Nanobody designs against a Bacteroides cellulosilyticus alpha/beta hydrolase

This site asks a binder to handle two kinds of chemistry side by side. Greasy helix and loop surfaces lie next to acidic and basic side chains, and covering the former risks stripping water from the latter without supplying a polar partner.

The target, possibly one domain of the hydrolase: KKTLSDAEQAIRMIRQHAKEWGINPNQVGVMGASAGGHLAASLSTLYSSDETRPDFQILLYPVISMVPGITHGGSRKNLLGDNPTKELEDAYSLERRVSPRSPQAFIVLSADDGAVPPMNSIGYFLALNQQKVPVSMHIYPIGGHGWGFRDNFTYKRQWTEELEKWLRDGVKFEKK

The starting nanobody: EVQLVESGGGLVQAGGSLRLSCVASGIDVAITILAWYRQPPGNERDWVATILLGFTNYADSVKGRFTVSRDNAKNTLYLQMNSLEPEDTATYYCWDVLRDIWGQGTLVTVSS

Structure prediction before any mutation:
Amino acid sequence: KKTLSDAEQAIRMIRQHAKEWGINPNQVGVMGASAGGHLAASLSTLYSSDETRPDFQILLYPVISMVPGITHGGSRKNLLGDNPTKELEDAYSLERRVSPRSPQAFIVLSADDGAVPPMNSIGYFLALNQQKVPVSMHIYPIGGHGWGFRDNFTYKRQWTEELEKWLRDGVKFEKK
Amino acid sequence: EVQLVESGGGLVQAGGSLRLSCVASGIDVAITILAWYRQPPGNERDWVATILLGFTNYADSVKGRFTVSRDNAKNTLYLQMNSLEPEDTATYYCWDVLRDIWGQGTLVTVSS
């Protein structure tokens, strides 16, 4: 909760200083991996204002859900404690917090991820798609968890090229 | 309108087997995040199993004994329960995770 508030303040500062810093205030995104993916997706689903709402989200093998059987146990324990109420579980199961105004998303993961179940990414994709939020998802057959930008990840070139193309051609921004 | 209707509960002796059904309408079970929960008498609902596409996960207490599956043609989710124990006695519910819709439940009683 405090970490989310700090992250929202960062977005606010970026937008308030956008002209001074040479940044387009309508093209501010968030990116996160694993547990950091939950924070990035929290910014994208639980934002407190339009000023703190990211314009897009990029998620690498993210934790999304706090629902048993979907979640990453360590992340759930760290965020919610040992015996969370159903109310807390529901509040931070981000697949259940998607709205039509959620930012468009780019999601990548490996099917063999033994740390963060692929259900996190797939469930989030389904929720976004159901709300008609543009979403692109790429599932690679192997790689496990935590590969990011490492050169030894078999599909590094594929996922990074797809991200580049998505940022150039796929993301749509509202005009003002 | 989304509806989930559980059936197949009943009285069974320890060591026995039972298959529960959850018939869905208004959703496509093939692409829906679905879960089984159970509520033992006098207790809160406990997670049993979750299925999405080809992915399944189970509570430690039921691994190896319970299997979740579905029949897409019948739009039905199943819970096959083998080697039942008295502590498996509970009302069993299916749950549409994204829509937060529960069935009304089906009672399973395991006698010793």

All structures and binding changes here are computed, reflecting a model's assessment of each interface rather than a measurement. Numbering runs sequentially along each chain, not by an antibody scheme. Edits are always in the binder, and each mutant is compared with the parent, the best design so far.

Mutant 1 carries L52V, F55L, L98W and R99S. In CDR2, L52 rests on target M119, I122 and L126, and F55 on target P118, M119 and I122. In CDR3, L98 touches target E95 and A127, while R99 grazes target Q130. The mutant's predicted grip is far looser than before, and no reliable pose emerges. Shrinking two hydrophobic side chains over the same patch may contribute, but the four edits cannot be separated.

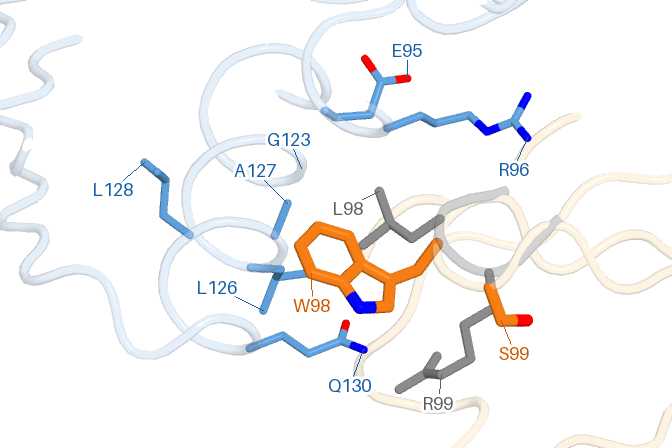
L98W and R99S are laid onto the parent's pose near target E95, A127 and Q130, with old side chains gray, new ones orange and target residues blue. In every panel, a dashed line is a polar contact in that particular model; a bond that most other predictions lack is treated as absent in the text.

Mutant 2 combines T50R, L52I, L53V and L98P. Binder T50 hydrogen-bonds to the backbone of target P68 and lies against target I70 and M119. L53 touches target I122, and L52 and L98 sit as before. These edits sharply lower predicted affinity and leave the binding mode uncertain. Arginine brings a long, charged chain to a greasy spot and proline constrains CDR3; either could be costly.

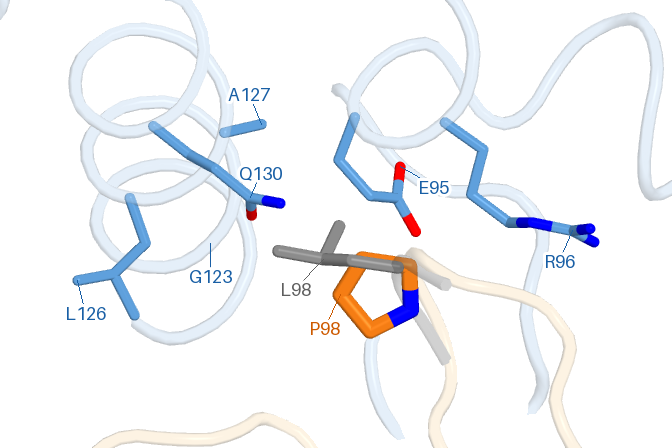
L98P is laid onto the parent's pose near target E95, G123 and A127.

Mutant 3 pairs I33N with F55L. I33, in CDR1, sits against target G123, and F55 covers target P118, M119 and I122. The substitutions greatly reduce modelled affinity, and the complex cannot be placed with confidence. A polar amide may suit the helix surface poorly, though the smaller residue at 55 could share the blame.

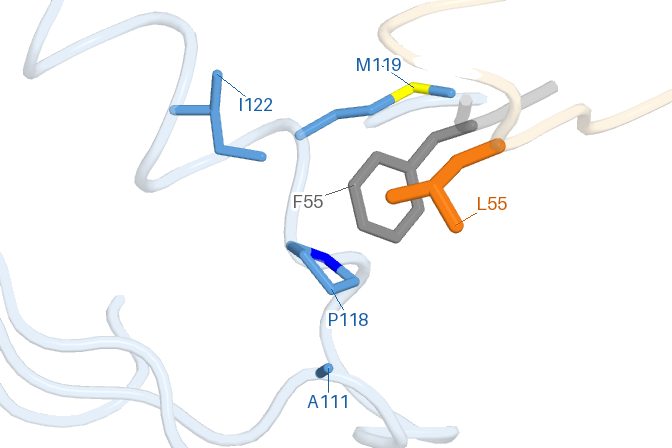
F55L is shown with target P118, M119 and I122.

Mutant 4 carries N57R and V97N. N57, in CDR2, touches target G69 and hydrogen-bonds to its backbone. V97, in CDR3, only skims target V67, I70, E95 and R96. What this pair does to predicted binding is improve it greatly, and it becomes the parent. N97 packs against target I70 and hydrogen-bonds to target E95, while R57 stays on G69 without the hydrogen bond. Binder I33 gains target I70, but framework W47 loses its hydrogen bond to target P68, T50 leaves I70 and L98 leaves E95. Giving the target's carboxylate a polar partner plausibly helps, although neither edit is tested alone.

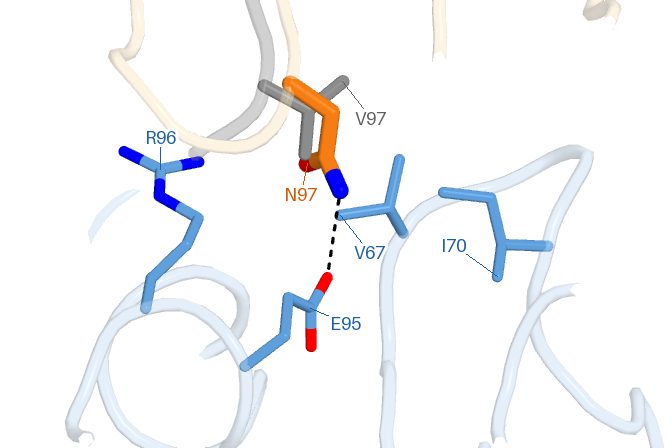
V97N is shown with target V67, I70, E95 and R96.

Mutant 5 makes N97V and L98F. N97 touches target I70 and bonds to target E95, and L98 now rests only on target A127. The modelled grip is much looser than the parent's. V97 packs on target V67 and I70 and makes a backbone hydrogen bond to target R96, while F98 reaches target E95, G123 and L126. The added packing apparently fails to pay for the lost hydrogen bond to E95. The parent stays.

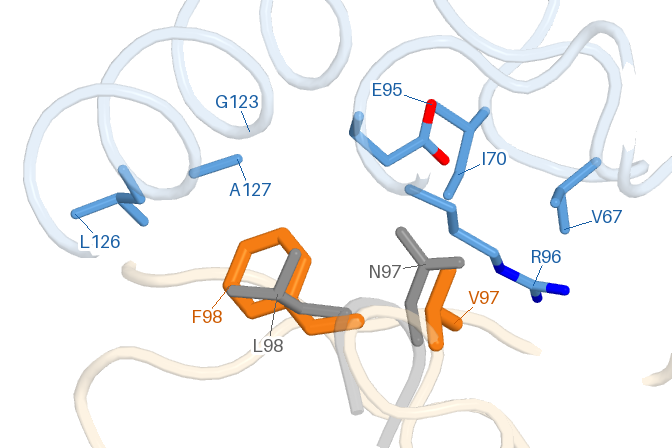
N97V and L98F are shown with target V67, I70, E95, R96, G123 and L126.

Mutant 6 introduces L52N and T56F in CDR2. L52 lies on target M119 and I122, and T56 hardly reaches M119. The edits lower predicted affinity by a wide margin. N52 keeps M119 but loses I122, and F56 remains peripheral. The likeliest cost is trading leucine for a polar group over two nonpolar side chains.

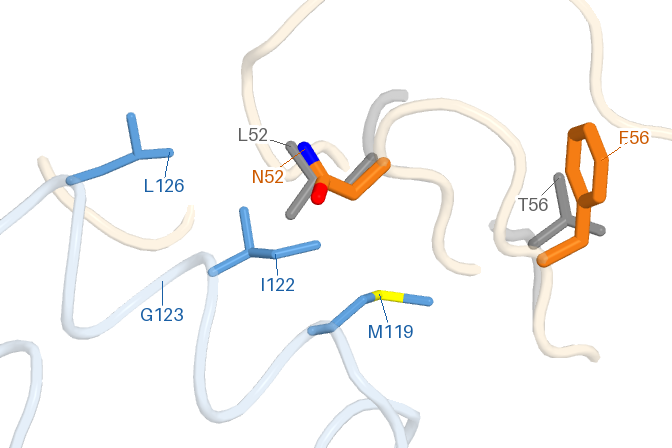
L52N and T56F are shown with target M119, I122 and L126.

Mutant 7 pairs T50L with F55Y. T50 touches target M119, and F55 spans target P118, M119 and I122. The substitutions strongly reduce computed affinity, with no dependable pose. Both side chains grow beside M119, so crowding is possible, but there are no contacts to confirm it.

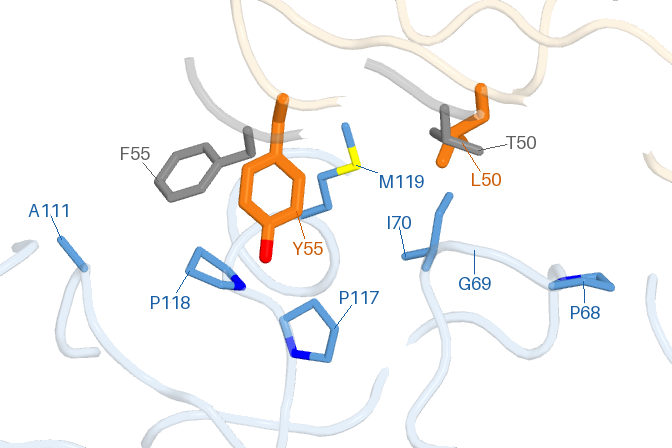
F55Y and T50L are shown with target I70, P118 and M119.

Mutant 8 carries I51T, L52H, L98K and R99A. I51 and R99 are marginal, brushing target M119 and Q130 respectively. L52 covers target M119 and I122, and L98 meets target A127. Relative to the parent, predicted binding falls steeply and the pose is unresolved. Replacing both leucines with polar or charged residues probably weakens two nonpolar contacts at once.

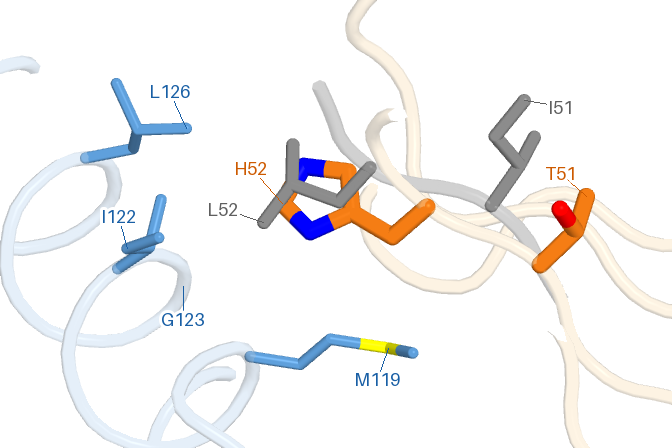
L52H and I51T are shown with target M119, I122 and L126.

Mutant 9 combines L52M, L53Y, F55Y and N97Q. The three CDR2 residues share target I122, with L52 also on target M119 and F55 on P118 and M119. N97 touches target I70 and bonds to E95. The predicted grip is looser than before. Yet M52 and Y53 add target L126, Y55 keeps the old contacts, and Q97 trades I70 for V67 while hydrogen-bonding to target S65, E95 and, through the backbone, R96. Binder R57 also bonds to the target G69 backbone, and L98 regains target E95. These contacts do not explain the decline.

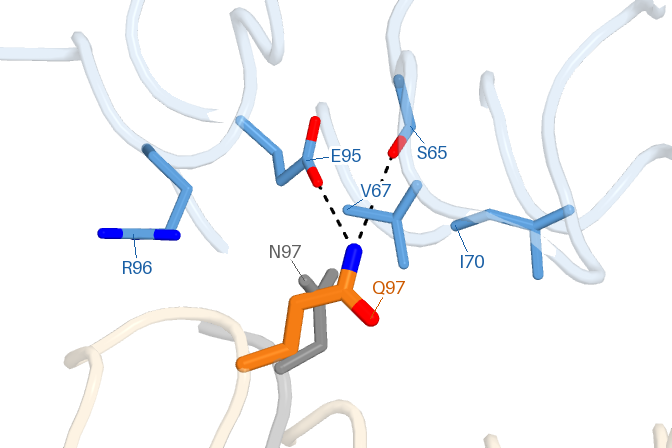
N97Q is shown with target S65, V67, I70, E95 and R96.

Mutant 10 makes F55V and R99A. F55 lies across target P118, M119 and I122, while R99 is at the fringe near target Q130. The edits lower expected affinity. V55 reaches only M119, and A99 has no lasting contact. Binder T50 swaps M119 for a hydrogen bond to the target P68 backbone, L98 picks up target E95, and W102 meets target K86. Thinner coverage around M119 may matter, though the removed arginine could too.

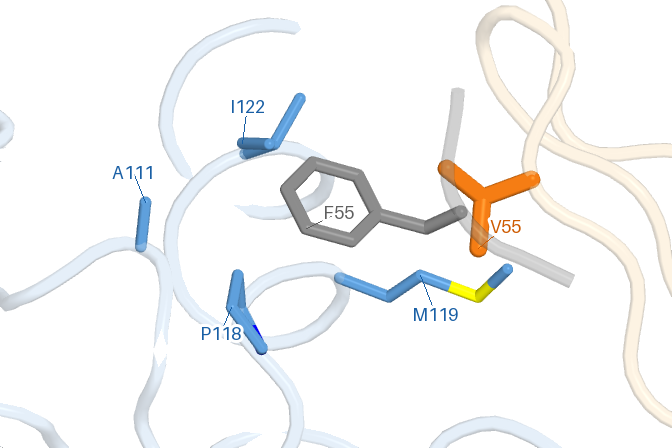
F55V is shown with target P118, M119 and I122.

Mutant 11 carries I33V, L52Y, N97L and L98Y. I33 and N97 both touch target I70, and N97 bonds to target E95. L52 sits on target M119 and I122, and L98 on target A127. The substitutions cause a large drop in predicted affinity, and no convincing complex forms. Leucine cannot replace the side-chain hydrogen bond at 97, and two tyrosines may be hard to accommodate.

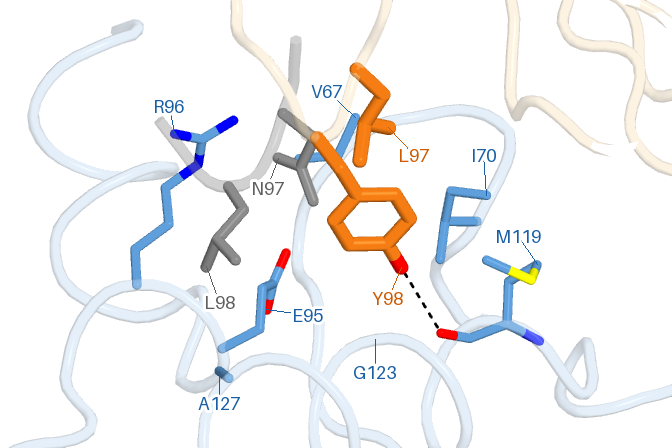
N97L and L98Y are shown with target I70, E95, R96 and A127.

Mutant 12 pairs F55W with R57L. F55 covers target P118, M119 and I122, and R57 rests on target G69. What this does to modelled binding is reduce it severely, leaving the pose in doubt. The indole may be too bulky, or leucine may lack the reach and polarity useful beside the target's loop.

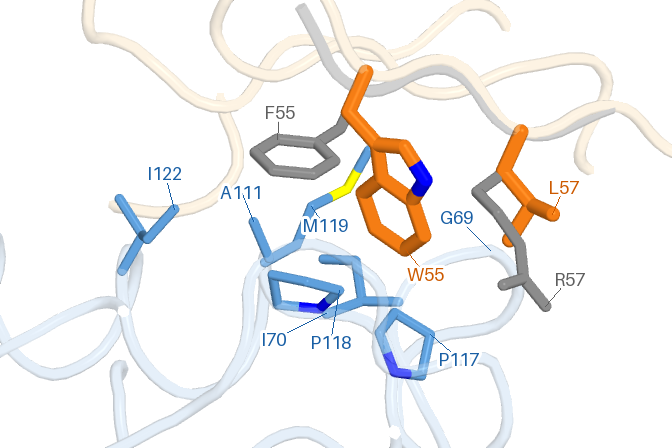
F55W and R57L are laid onto the parent's pose near target G69, P118, M119 and I122.

Mutant 13 introduces I31M and L98F. I31, in CDR1, just brushes target L126, and L98 touches target A127. The predicted grip is tighter, so both edits are carried forward. M31 makes a backbone hydrogen bond to target Q130, and F98 spreads over target E95, G123, L126, A127 and Q130. Binder R57 gains target M119, while L53 leaves target I122. A flat ring plausibly fits where the target's glycine and alanine leave room on the helix. L98F also appears in mutant 5, which points to the loss of N97 as the problem there, although I31M differs too.

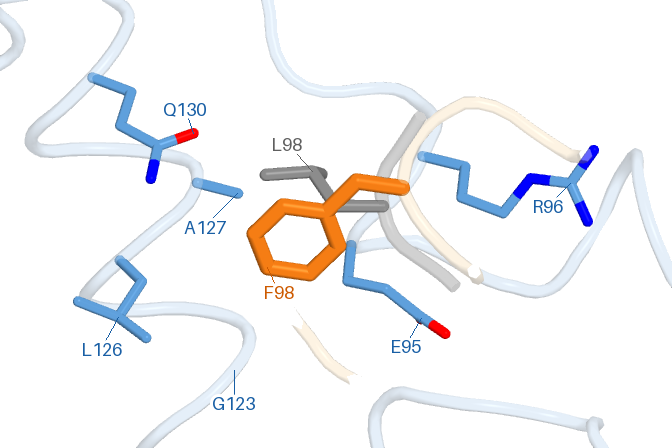
L98F is shown with target E95, G123, L126, A127 and Q130.

Mutant 14 combines T32D, L52Y, N97Y and F98Y. T32 has no stable contact, L52 lies on target M119 and I122, N97 bonds to target E95 and R96, and F98 covers the helix around target A127. The edits lower predicted affinity drastically, and the binder shifts. D32 stays out of contact, Y52 loses I122, and Y98 only grazes target R96 and Q130. Y97 keeps both hydrogen bonds and packs more widely, but binder M31 loses target Q130, T50 loses M119 and F55 loses P118. The added bulk probably displaces the binder; a bond to E95 is evidently not sufficient.

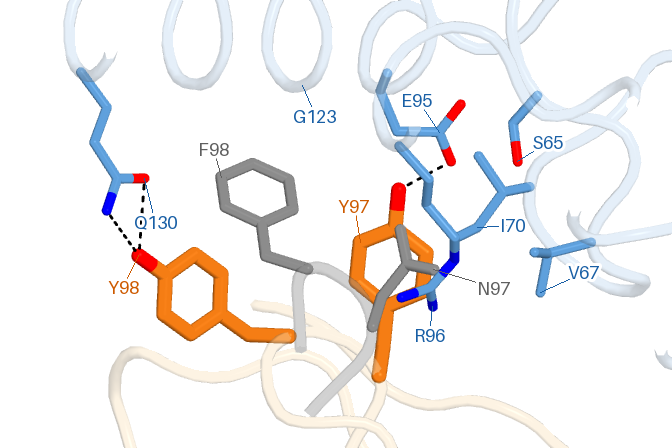
N97Y and F98Y are shown with target V67, I70, E95, R96 and Q130.

Mutant 15 makes I51V and R57L. I51 scarcely touches target M119, while R57 now lies along target P117 and M119. The substitutions greatly reduce predicted affinity, and no trustworthy pose results. With mutant 12, this casts suspicion on leucine at 57, though it has a companion edit each time.

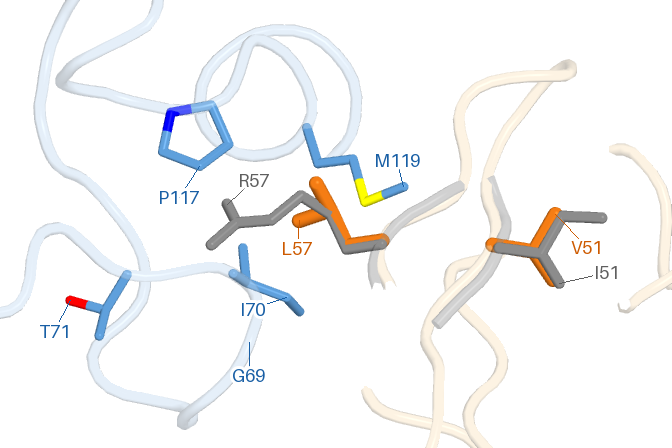
R57L and I51V are shown with target G69, P117 and M119.

Mutant 16 pairs F98H with D100Q. F98 packs from target E95 across to Q130. D100, in CDR3, forms salt bridges with target K86 and R96 but sits near the like-charged target D90. Relative to the parent, computed binding declines. H98 makes only glancing contacts, and binder M31 loses its bond to target Q130. Q100 hydrogen-bonds to target D90 and R96, and CDR2 gains contacts with target I122 and A111. Relieving the repulsion seems not to offset the lost salt bridges and ring packing.

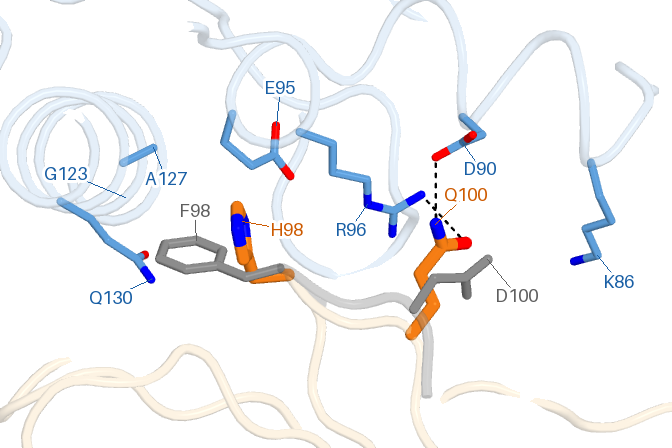
F98H and D100Q are shown with target K86, D90, E95, R96 and A127.

Mutant 17 carries D28T, A30S, T50I and F55L. D28 and A30, in CDR1, have no persistent target contact. T50 touches target M119, and F55 covers target P118, M119 and I122. The predicted grip is tighter, and all four edits are kept. T28 and S30 remain off the interface, I50 packs on target G69, I70 and M119, and L55 retains only M119. Binder R57 bonds to the target G69 backbone, and N97 adds packing on target R96. Isoleucine bridging the loop and helix may compensate for the smaller residue at 55, but no edit is isolated.

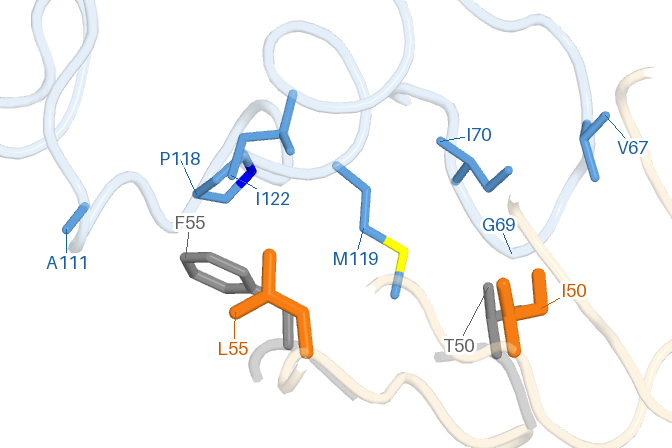
T50I and F55L are shown with target G69, I70, P118, M119 and I122.

Mutant 17 is the best design overall, with a confidently modelled interface and much stronger predicted binding than the start. It accumulates D28T, A30S, I31M, T50I, F55L, N57R, V97N and L98F.

Its sequence: EVQLVESGGGLVQAGGSLRLSCVASGITVSMTILAWYRQPPGNERDWVAIILLGLTRYADSVKGRFTVSRDNAKNTLYLQMNSLEPEDTATYYCWDNFRDIWGQGTLVTVSS

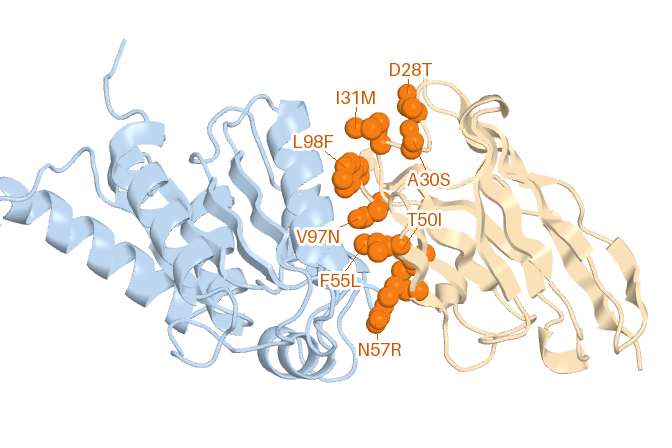
The final complex is shown with the target pale blue, the binder pale orange and side chains that differ from the start as orange spheres.

The predictions favor hydrophobic side chains of moderate size over target I70, M119 and I122, supplied by binder I33, I50 and L52, with W47 and W95 covering the target loop from V67 to G69. Every mutant that replaces L52 fares worse, the one with methionine least so. Position 55 accepts phenylalanine or, in the final combination, leucine. Arginine at 57 offers both packing on target P117 and M119 and a hydrogen bond to the G69 backbone.

In CDR3, the predictions favor a compact amide at 97 for target E95, phenylalanine at 98 against target G123, L126 and A127, and aspartate at 100 facing target K86 and R96. They disfavor polar residues at 52, leucine at 57, nonpolar or larger residues at 97, and polar rings at 98. Because every mutant carries several edits, these preferences are inferences from combinations, and additional contacts alone do not ensure better predicted binding.